The binder covers the exposed face of a β-sheet and a short adjoining helix on the target, the iron-sulfur cluster assembly protein CyaY from Escherichia coli. It is a 65-residue minibinder that lays two helices across this surface.

Target sequence: MNDSEFHRLADQLWLTIEERLDDWDGDSDIDCEINGGVLTITFENGSKIIINRQEPLHQVWLATKQGGYHFDLKGDEWICDRSGETFWDLLEQAATQQAGETVSFR

Starting binder: MNEEELQEVLEIYVEINQALTRLFYLLPKGSEDREIIKELLEIAWRLYDAIIFRALEERERERRQ

Every complex described here is a model, and every binding outcome is predicted rather than measured. Substitutions are made in the current lead, initially the starting binder, and residues belong to the binder unless called the target's.

## Variant 1

Is binding preserved in the N17D/Y25F variant?

Result: Preserved and slightly improved, by prediction. In helix 1, D17 keeps the hydrogen bond to target Q54 and adds one to target N52. F25, lacking tyrosine's hydroxyl, still rests against target D3 and E55 and also reaches the nonpolar ring of target P56. Either could help, and both carry forward.

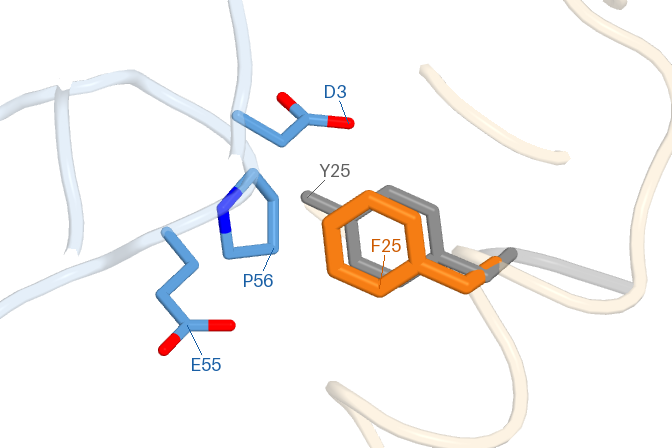
Y25F beside target D3, E55 and P56, with the old side chain gray, the new one orange and target residues blue. Here and below, any dashes link polar atoms that lie close in one sampled model; the text follows the consensus of the predictions, so the two can differ.

## Variant 2

Where does L10M/E42R land relative to the current lead?

Result: Far below it in the model. The binder shifts position: residue 10 moves from target N35 and V38 to I50 and A63, while residue 42, in helix 2, leaves target W61 for L57. The reshaped side chain or the reversed charge could be responsible, and neither is kept.

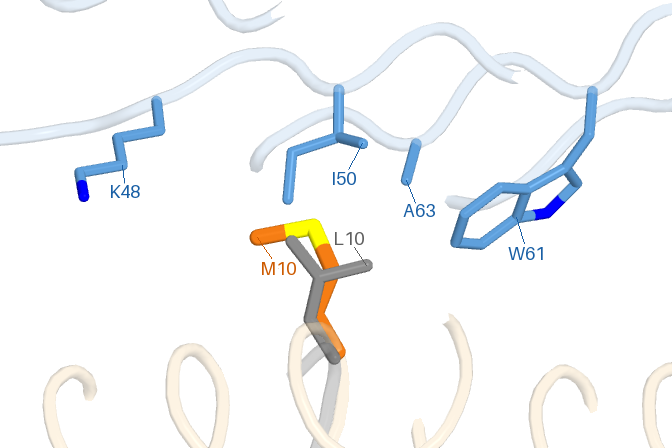
L10M near target K48, I50, W61 and A63, with the old binder overlaid on the new pose.

## Variant 3

Does E42V/F53H hold the target more tightly?

Result: Seemingly not; its predicted grip loosens. V42 still touches target W61. In helix 2, H53 hydrogen-bonds to the backbone of target T64 and K65 but gives up phenylalanine's packing against target K48 and A63. Polar bonds may be poor compensation here. The lead stands.

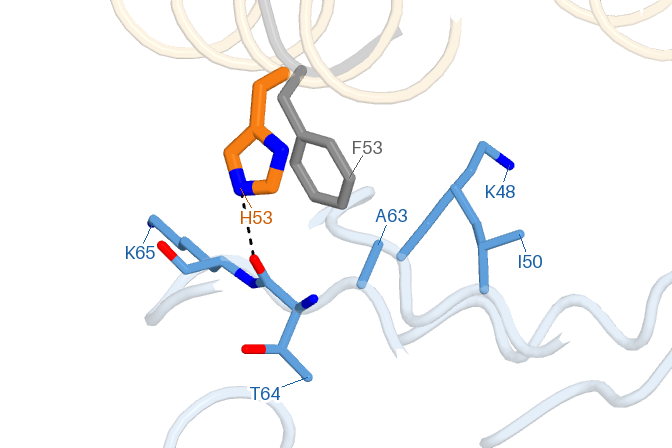
F53H among target K48, A63, T64 and K65.

## Variant 4

Could V14I/G30D cost the binder some grip?

Result: Yes, the modelled grip loosens. The larger I14 trades target V38 for N35, while loop residue 30 makes no lasting contact in either form. F25 and F53 also lose some packing, suggesting that extra bulk at 14 disturbs the wider fit. The pair is dropped.

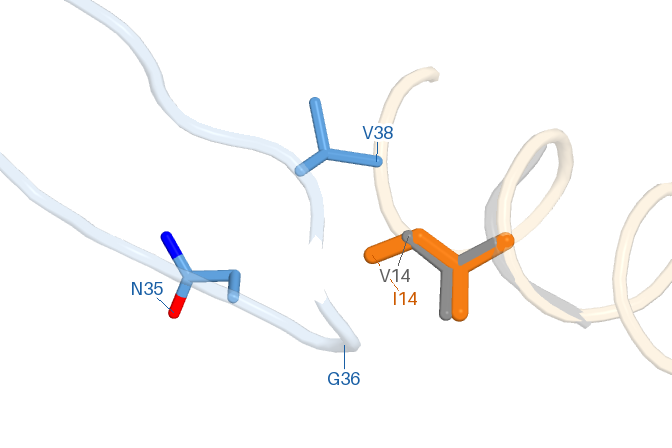
V14I beside target N35, G36 and V38.

## Variant 5

Does binding survive F25Y/W45F intact?

Result: No, it is predicted to weaken. W45, in helix 2, spans target I50, N52, W61, L62 and A63, whereas the smaller phenylalanine misses N52 and L62. Y25 gains a hydrogen bond to target D3 but leaves target P56. Reduced coverage of the sheet is a plausible cause, and the lead is unchanged.

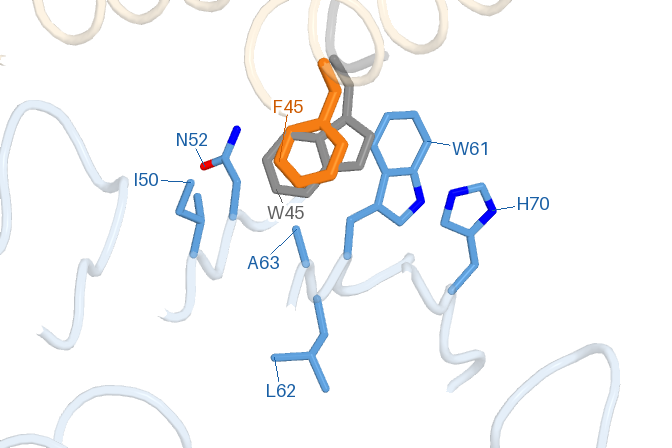
W45F against target I50, N52, W61, L62 and A63.

## Variant 6

How does Q7H/W45M/D49M compare with the current lead?

Result: It is computed to fall below it. Residue 7 only grazes target N35 either way. M49 gains packing against target I50 and A63, but M45 retains only target N52 and W61. A flexible chain probably cannot replace tryptophan's broad ring. None of these is retained.

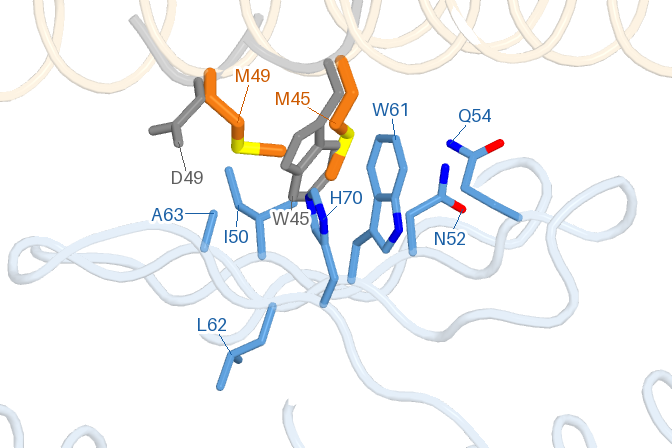
W45M and D49M near target I50, N52, W61 and A63.

## Variant 7

Does Q7K/V14I/F53Y tighten the hold?

Result: Seemingly not; the modelled hold slackens. K7 has no steady partner, I14 adds target N35, and Y53 hydrogen-bonds to the backbone of target K48 and A63. Meanwhile L10, Y13 and I52 lose packing, so the larger side chains may unsettle the fit. The lead stays.

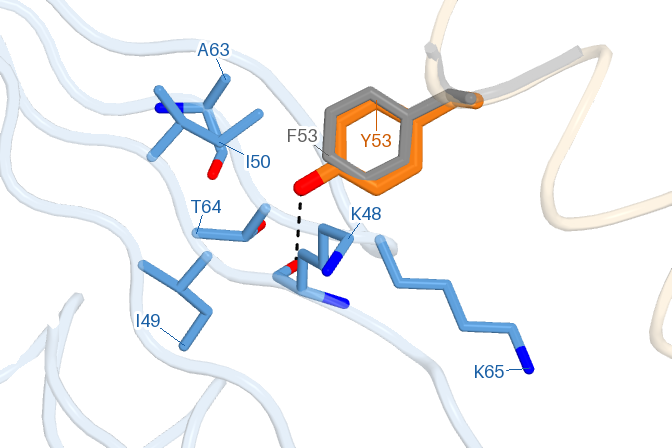
F53Y among target K48, A63, T64 and K65.

## Variant 8

Might L10M/Y13R/F53A weaken the grip?

Result: Yes, the predicted grip loosens greatly, and the binder sits differently. Y13 touches target V38 and hydrogen-bonds to target N52 and Q54; R13 instead meets target W61 and H70. M10 moves to target A63, and A53 loses the ring's contacts. Removing two aromatics may unseat the binder, though L10M also features in the earlier shifted pose. All three are discarded.

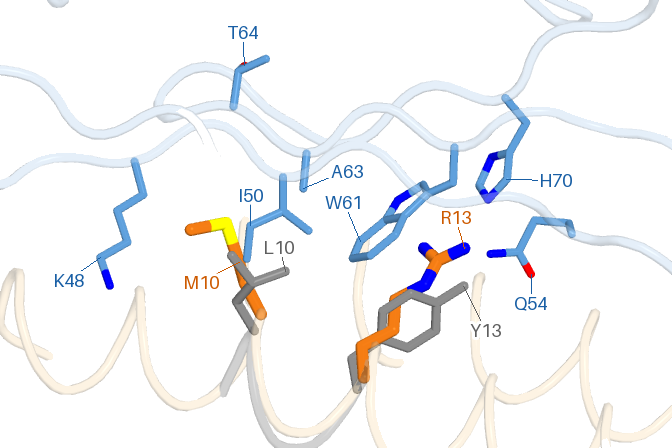
L10M and Y13R near target W61, A63 and H70, with the old binder overlaid on the new pose.

## Variant 9

Is binding maintained with F24Y/L56Q?

Result: No, predicted binding is reduced. Y24 still meets target P56, but the polar Q56, late in helix 2, moves from target K48 to S47. Leucine may better suit the lysine's hydrocarbon stem. Y13 also loses its hydrogen bond to target Q54. Neither substitution is kept.

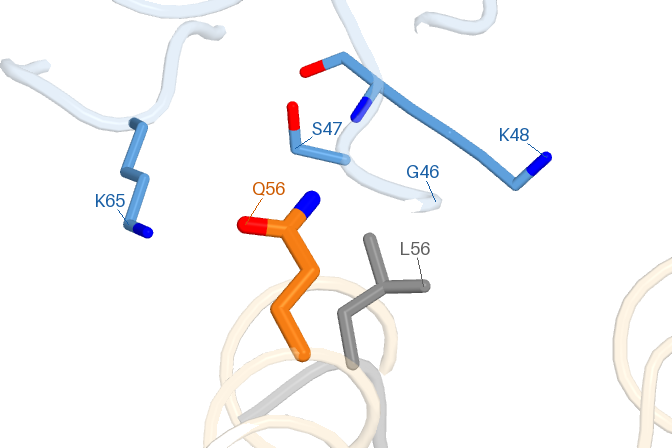
L56Q beside target G46, S47, K48 and K65.

## Variant 10

Where does F24L/F25N stand against the current lead?

Result: Far below it, by prediction. In the lead, both rings touch target P56 from the end of helix 1. Losing them together may remove an anchor, but the variant's placement is too uncertain for contacts to explain the result. The lead remains.

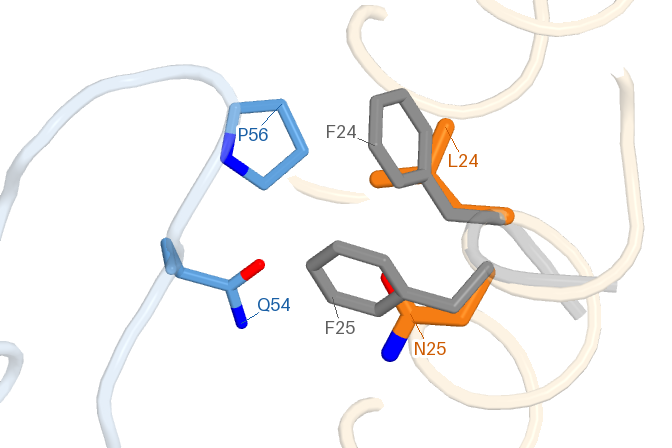
F24L and F25N with target Q54 and P56, the old binder overlaid on the new pose.

## Variant 11

Does Q18N/T21Y cling more tightly?

Result: Seemingly not; it fares far worse, with no reliable modelled placement. In the lead, Q18 only brushes target G36, while T21 sits against target P56. Tyrosine may be too bulky there, although no dependable contacts confirm this. Both are dropped.

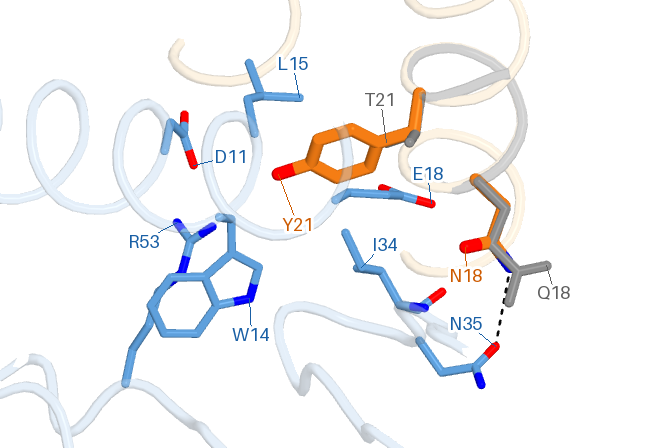
T21Y and Q18N with target W14, L15, I34 and R53, the old binder overlaid on the new pose.

## Variant 12

Could Y48W/D49I/R63T sacrifice some grip?

Result: No, the predicted grip tightens slightly. W48 keeps target I50 and adds V38. Where D49 scarcely reaches target A63, I49 nestles against it and target I50, plausibly suiting this nonpolar patch better than a charge does. T63 loses arginine's hydrogen bond to the target N45 backbone. All three join the lead.

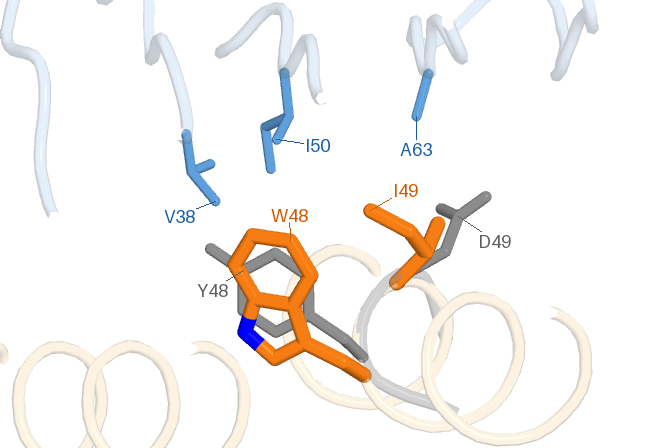
Y48W and D49I against target V38, I50 and A63.

## Variant 13

Is binding preserved with Q7S/F25D?

Result: Yes, essentially preserved in the model. S7 loses only a glancing touch on target N35, while D25 gives up packing against target D3, E55 and P56. The ring at 25 thus appears dispensable, pointing suspicion in variant 10 toward F24L or the combined loss. The lead is unchanged.

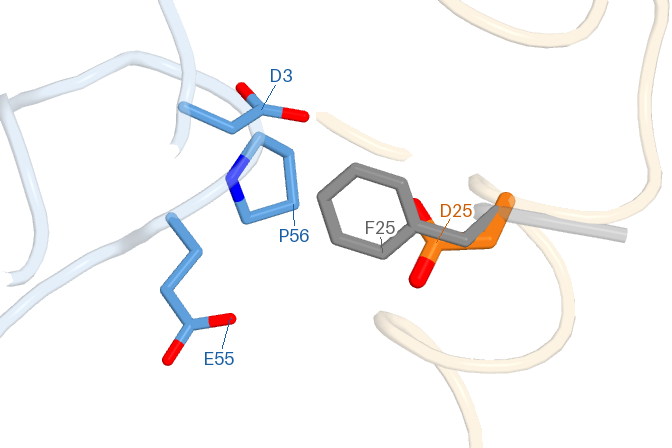
F25D with target D3, E55 and P56.

## Variant 14

Where does D17L/W48V land relative to the current lead?

Result: Above it, by prediction. L17 exchanges hydrogen bonds to target N52 and Q54 for packing against target G37. V48 loses contact with target V38 and I50, while I52 regains target I50 and Y13 settles against target N52. Leucine may be easier to bury than aspartate, or valine may free room for its neighbours. Both carry forward.

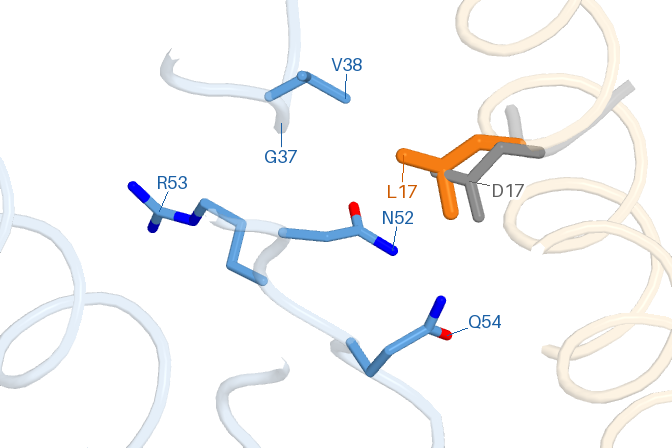
D17L near target G37, V38, N52 and Q54.

## Variant 15

Does F25Y/G30D hold on more firmly?

Result: Seemingly not; its predicted grip stays similar. Y25 hydrogen-bonds to target D3 and the target E55 backbone but leaves target P56, perhaps an even trade. D30, in the loop, has no steady target partner. The lead stands.

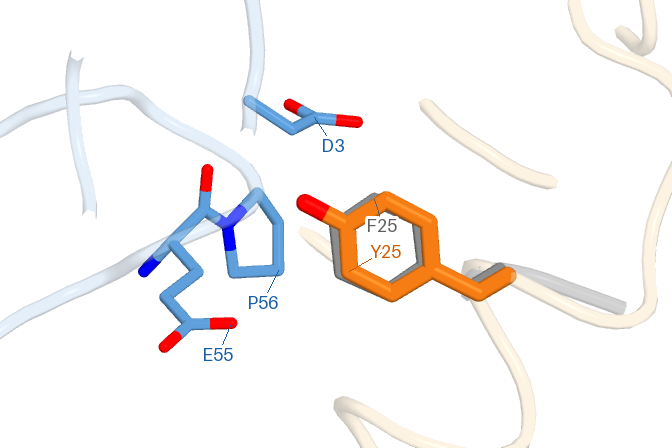
F25Y beside target D3, E55 and P56.

## What does this target want from a binder?

The best design is variant 14, predicted to be far better than the start and differing from it by N17L/Y25F/Y48V/D49I/R63T.

Final binder: MNEEELQEVLEIYVEILQALTRLFFLLPKGSEDREIIKELLEIAWRLVIAIIFRALEERERETRQ

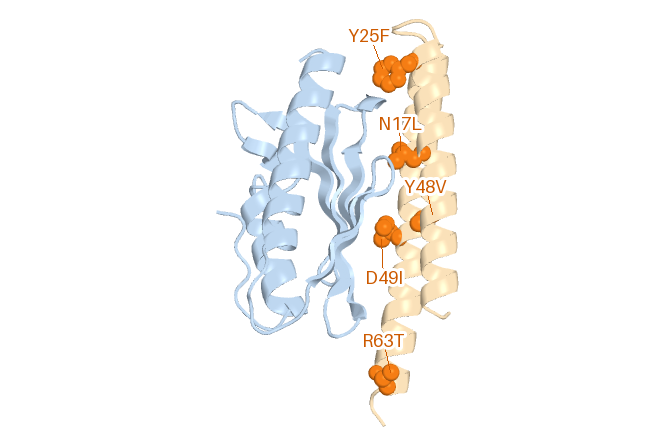
The final complex, with the target pale blue, the binder pale orange and side chains that differ from the start as orange spheres.

The predictions favor broad nonpolar coverage of the sheet around target I50, W61 and A63, supplied by W45 and F53 with I49 and I52 alongside. On helix 1, they favor Y13 bonding to target N52 and Q54, a compact V14, L17 against target G37, and a small T21 and aromatic F24 at target P56. At the rim, L56 rests against target K48, while E3 and E60 form salt bridges with target K48 and K65, respectively. Positions 7, 25 and 30 appear tolerant.

They disfavor variants that shrink W45, replace Y13, F24 or F53, enlarge residue 14 or 21, or contain L10M, and added hydrogen bonds do not reliably help. Because every variant combines substitutions, these preferences for individual positions remain inferences.